User: What surface of the target does this nanobody cover?

Expert: It covers one face of a helix and a neighbouring strand on a lumazine-binding protein from Pseudomonadota, where aromatic and aliphatic side chains lie beside acidic ones. All structures and binding effects here are computed and would need experimental confirmation.

User: The target sequence is: MTSINEFELLYDIVQDYFDGLHYGDVEKLRSIFHADAFLKAPGSRRSLEQWLSAVASRPVPSQQGRSYDFKLLSIEVIKDQAMVKLECPLFEHRYIDFLGLLKEDGCWKIVTKMYTDLKAE

The starting nanobody, numbered sequentially along its chain, is: EVQLVESGGGVVQPGGSLRLSCAASGFTIDDYFMYWYRQAAGIERELIASIGPLDLKYYVDSVKGRFTISRDNSENTMYLQMNSLRAEDTGLYYCAARPVFRRGGPREIYWGQGTLVTVSS

Predicted structure:
Amino acid sequence: MTSINEFELLYDIVQDYFDGLHYGDVEKLRSIFHADAFLKAPGSRRSLEQWLSAVASRPVPSQQGRSYDFKLLSIEVIKDQAMVKLECPLFEHRYIDFLGLLKEDGCWKIVTKMYTDLKAE
Amino acid sequence: EVQLVESGGGVVQPGGSLRLSCAASGFTIDDYFMYWYRQAAGIERELIASIGPLDLKYYVDSVKGRFTISRDNSENTMYLQMNSLRAEDTGLYYCAARPVFRRGGPREIYWGQGTLVTVSS
């Protein structure tokens, strides 16, 4: 194939994101985020490195026998902007993630993550 | 075995319409990016339209507003509705498929044999 559309590139990032979560692969996660990205939920603001440290120190879903059950719920692309919505079951949590991405210098990177746990009280 | 079989090509006058079909076997199109490529004589194949699992669609500028890509998952078939055909649309039309997610290596692309479209007065 001599050309690739933006959806293929974004699906690659989504797969890397799911694999990063499932296998606890911090370097894969770091590679798809902007270094100054922030992760936000009500009452919580974390830098990328704070979040990656948490990923590194928690149990790894694949090693705990958890199923790979992540889903892409929606994706929108306009020029150099993209928004994706994901369902990420992790242990006893069922996260909905809203990822904002920018394309800069030919590369898509996640610049923000907003999320909520549907199972949190 | 993966197979893609195009049909619906033919001879049509400028301004006319054709509907191409791409019947898939050996996989379900639900989890694949599906593509239409066009090859005019003496020119490399060019991507003209694609469709993803969320019905995300892409068109090159030269066909936007004239061509419509669609899929019918129950028939495992992709379509290209071509309206307002021009002499420049003459060529061999290929469908192609690529898995949405990588399966242990680079995504392979599968090709059909092509169906000829001739637009002549």

How do they meet?

Expert: In the binder's CDR1, F33 rests against target F7, E8 and Y11, while Y35 hydrogen-bonds to target E8. In CDR2, L54 touches target L72 and S74, and L56 touches target F7 and I75. In CDR3, V100 and F101 cover target Y11. Binder R98 forms a salt bridge with target E8, R102 with target D12 and D16, and R107 with target D12.

User: Say we engineer R103→P into the binder. Gain, loss, or no real change?

Expert: A large predicted loss. Binder R103 in CDR3 has no steady target contact, yet the proline variant cannot be placed reliably. Proline restricts the backbone and may distort the loop. The starting design remains the running best.

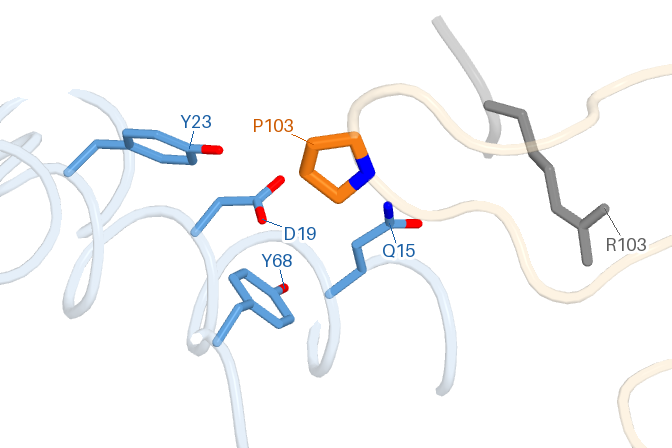
R103→P laid onto the earlier pose, with the old side chain gray, the new one orange, and target Q15, D19, Y23 and Y68 blue. The close-ups each come from a single predicted structure, whose polar contacts are dashed; a bond that most other predictions lack is treated as absent in the text.

User: Up, down, or flat: how does F33→Y with L54→Y affect binding?

Expert: Down, by prediction, so neither is kept. Both original side chains lie against the target, and the variant's binding position is uncertain. Larger, more polar tyrosines may fit poorly, but this step cannot separate their effects.

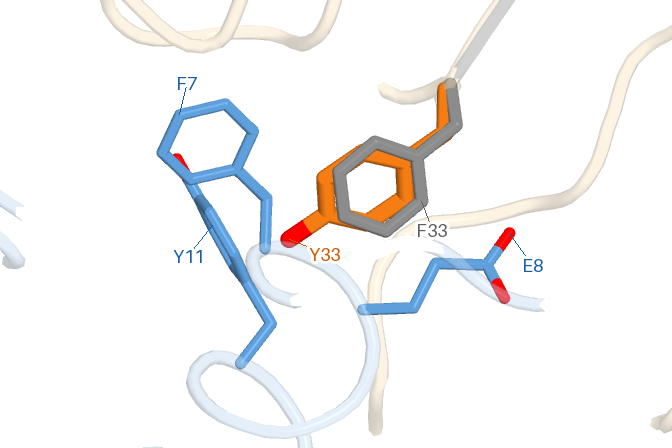
F33→Y laid onto the earlier pose, beside target F7, E8 and Y11.

User: Compared with the running best, does L54→H with R98→G improve binding?

Expert: No, predicted binding declines sharply, with no dependable arrangement, and both are dropped. Histidine puts a polar ring where leucine meets target L72, and glycine cannot make the salt bridge to target E8. Either could be responsible.

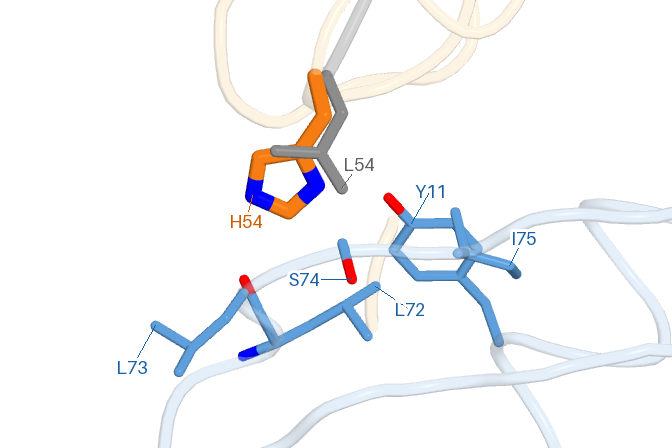
L54→H laid onto the earlier pose, near target Y11, L72, S74 and I75.

User: Good or bad for binding: F101→L?

Expert: Very bad in the prediction, so F101 stays. Its ring lies against target Y11 and Q15, while leucine's contacts are unresolved. The smaller side chain probably covers the helix less well.

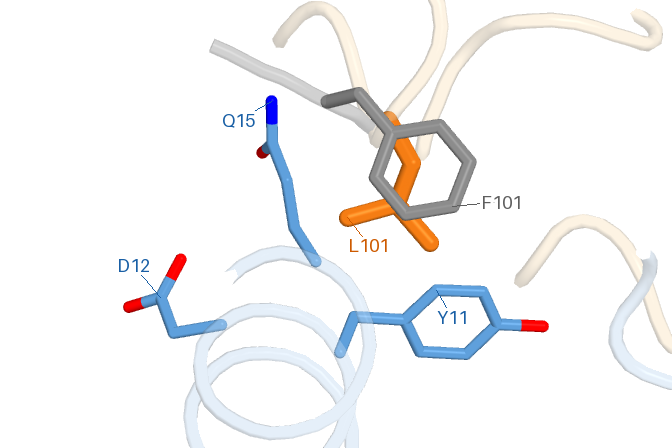
F101→L laid onto the earlier pose, with target Y11, D12 and Q15.

User: Say we introduce K57→P. Gain, loss, or no real change?

Expert: A predicted loss, and it is discarded. Binder K57 has no stable partner and the variant's placement is uncertain, so contacts do not explain this. Proline might disturb CDR2 beside binder L56.

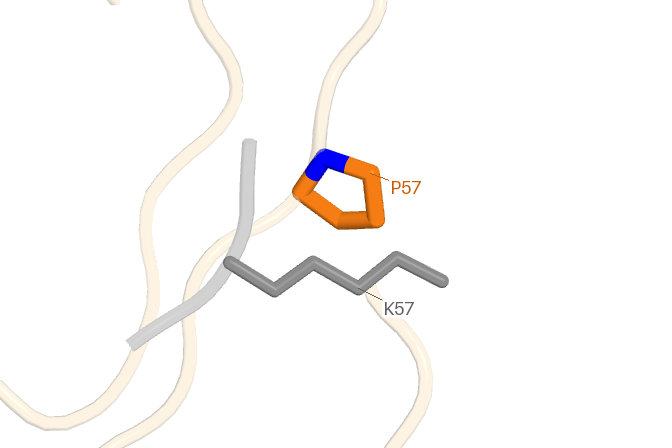
K57→P, with no target residue close enough to draw.

User: Up, down, or flat for L56→Q?

Expert: Up, as modelled, and this becomes the running best. Glutamine keeps leucine's contacts with target F7 and I75 and adds a hydrogen bond to target Y11. Its amide seems to suit a spot where hydrophobic surface meets a tyrosine hydroxyl. Binder P53 also settles against target Y11, and binder R98 against target E8.

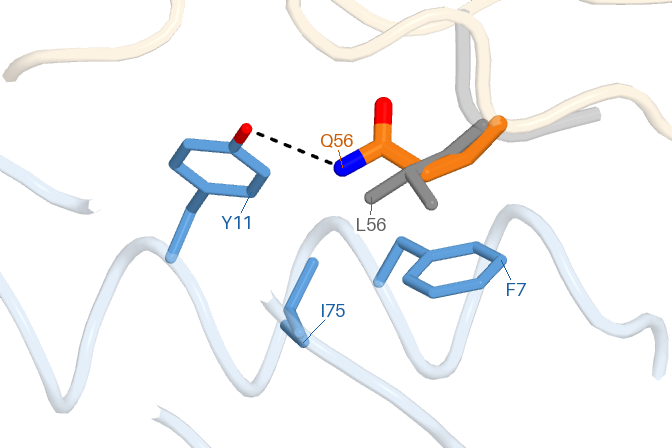
L56→Q with target F7, Y11 and I75.

User: Does R98→F with F101→L improve on the running best?

Expert: No, expected binding falls steeply, and neither is carried forward. In the running best, these positions touch target E8 and Q15 respectively, but the variant has no reliable fit. It removes a positive charge beside an acid and includes a mutation already unfavorable alone, so the share due to R98→F is unknown.

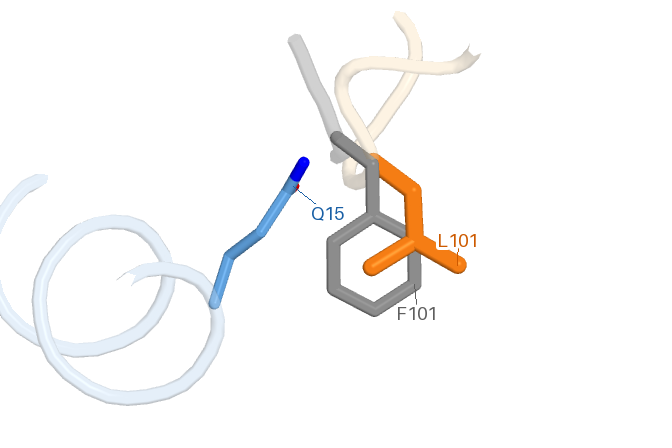
F101→L beside target Q15.

User: Good or bad: Q56→F with V100→W?

Expert: Bad for predicted binding, so both are set aside. Phenylalanine cannot make glutamine's hydrogen bond to target Y11, and tryptophan may crowd the place where valine meets that same residue. The new geometry is too uncertain to confirm either idea.

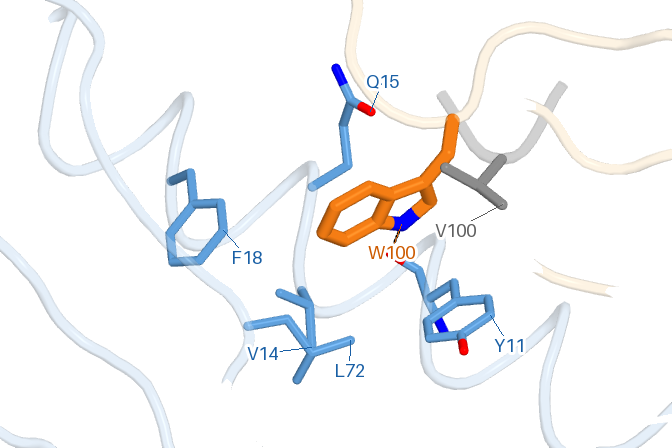
V100→W with target Y11, V14, Q15, F18 and L72.

User: Say we combine Q56→Y and R107→Y. Gain, loss, or no real change?

Expert: A large computed loss, leaving the running best unchanged. The pair replaces both the amide that bonds to target Y11 and the charge that pairs with target D12. Either could matter, and no trustworthy new contacts emerge.

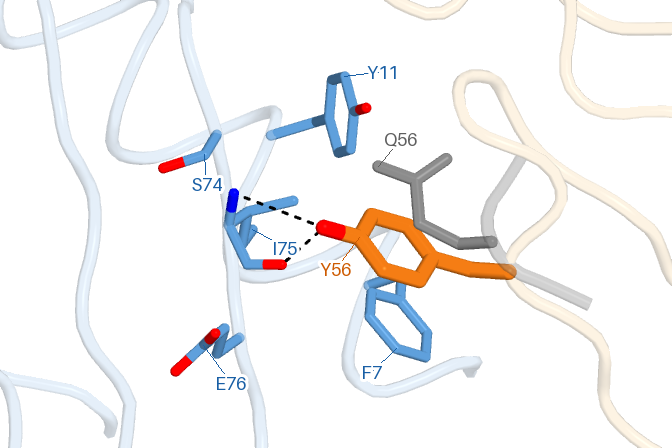
Q56→Y with target F7, Y11, S74, I75 and E76.

User: Up, down, or flat for Y58→E?

Expert: Flat in the prediction, so Y58 stays. This CDR2 tyrosine lies along target T2, S3 and I4. Glutamate touches target S3, I4 and F7 and hydrogen-bonds to S3, apparently an even trade.

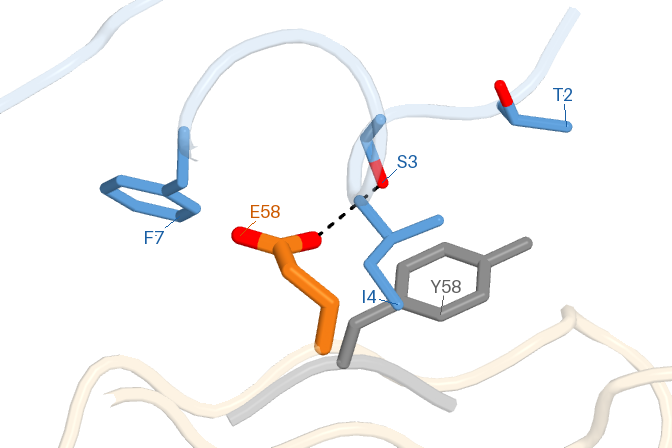
Y58→E with target T2, S3, I4 and F7.

User: With Q56 in place, does F101→L alone improve binding?

Expert: No, modelled binding drops greatly, and the mutation is rejected. Here the ring rests on target Q15, and the leucine variant finds no convincing position. Binder Q56 does not appear to make that ring dispensable.

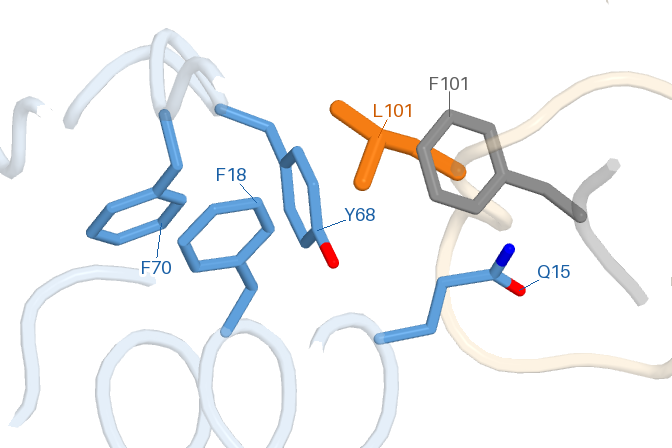
F101→L with target Q15, F18, Y68 and F70.

User: Good or bad: F33→Y by itself?

Expert: Very bad, as computed, so it is not kept. Phenylalanine sits against target F7, E8 and Y11, whereas the tyrosine complex is poorly defined. The added hydroxyl may be crowded or buried without a partner.

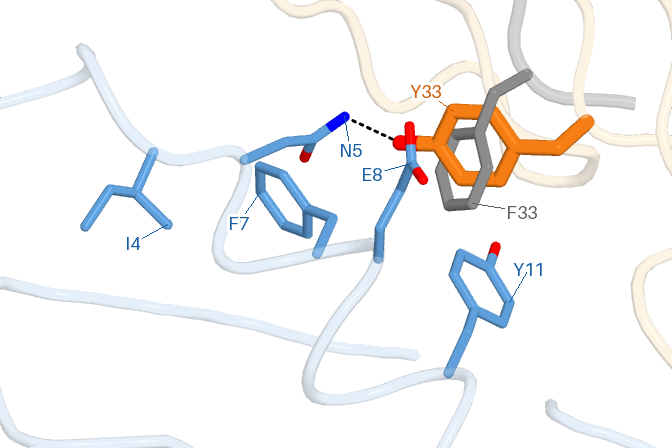
F33→Y with target I4, N5, F7, E8 and Y11.

User: Say we put in F33→I. Gain, loss, or no real change?

Expert: A large predicted gain, making a new running best. Isoleucine keeps only the contact with target Y11, and the binder shifts. Binder S50 trades contact with target I4 for a hydrogen bond to target N5. Binder Y58 meets N5 too and hydrogen-bonds to the backbone of target S3. Binder P53 and R98 lose their close packing against target Y11 and E8 respectively. A smaller hydrophobic side chain may let CDR2 sit better against the target's N-terminal loop.

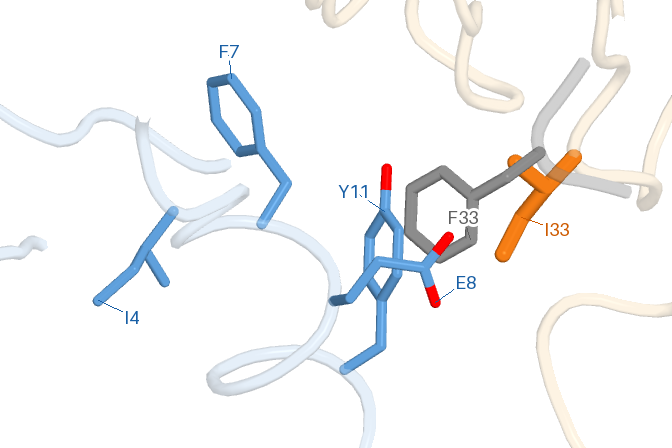
F33→I with target I4, F7, E8 and Y11.

User: Up, down, or flat for D31→N with I109→L?

Expert: Up, by prediction, and both join the running best. Neither position, in CDR1 and CDR3 respectively, steadily touches the target before or after. Elsewhere, binder Y35 gains packing against target E8, binder R103 reaches target H22 and Y23, and binder R102 loses a salt bridge with target D19. The effect looks indirect and cannot be assigned to either mutation.

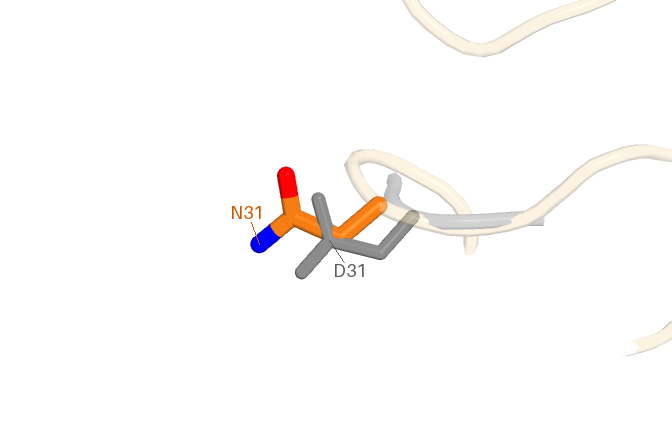
D31→N, with no target residue near enough to show.

User: Does F101→L improve binding over this running best?

Expert: No, predicted binding declines greatly, so F101 remains. The ring now nestles among target Y11, V14, Q15, F18 and L72. Leucine keeps most of these contacts, though a backbone hydrogen bond replaces the packing against Q15. Binder I33 and R98 gain packing against target E8, and binder P53 against target Y11. However, binder R103 leaves target H22, and binder G105 loses its backbone hydrogen bond to target D19. The ring may help position the rest of CDR3.

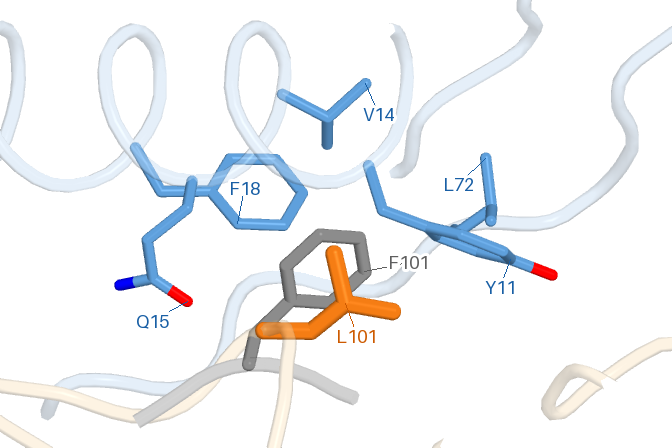
F101→L with target Y11, V14, Q15, F18 and L72.

User: Which design is best overall?

Expert: The one carrying D31→N, F33→I, L56→Q and I109→L, with a confidently modelled interface and far better predicted binding than the start. Its sequence is: EVQLVESGGGVVQPGGSLRLSCAASGFTIDNYIMYWYRQAAGIERELIASIGPLDQKYYVDSVKGRFTISRDNSENTMYLQMNSLRAEDTGLYYCAARPVFRRGGPRELYWGQGTLVTVSS

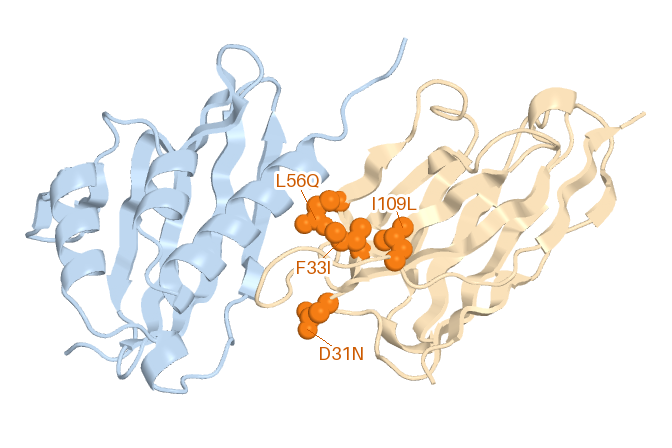
The final complex, with the target pale blue, the binder pale orange, and side chains that differ from the start as orange spheres.

User: What does this target want from a binder?

Expert: The predictions favor hydrophobic cover around target Y11, from a compact isoleucine at binder position 33, valine at 100 and an aromatic ring at 101. They favor glutamine at binder position 56, which both packs and hydrogen-bonds, and retain binder L54 against the strand.

Polar contacts surround this core. Binder Y35 and R98 engage target E8, binder S50, Y58 and D61 bond to the N-terminal loop, and the CDR3 backbone bonds to target Q15 and D19. Binder position 58 tolerates glutamate, at least before the binder shifts.

In the binder, the predictions argue against leucine at 101, tyrosine at 33, and proline at 57 or 103. Aromatics at 54 or 56, tryptophan at 100, and replacing R98 or R107 also look unfavorable, though that evidence comes only from paired mutations.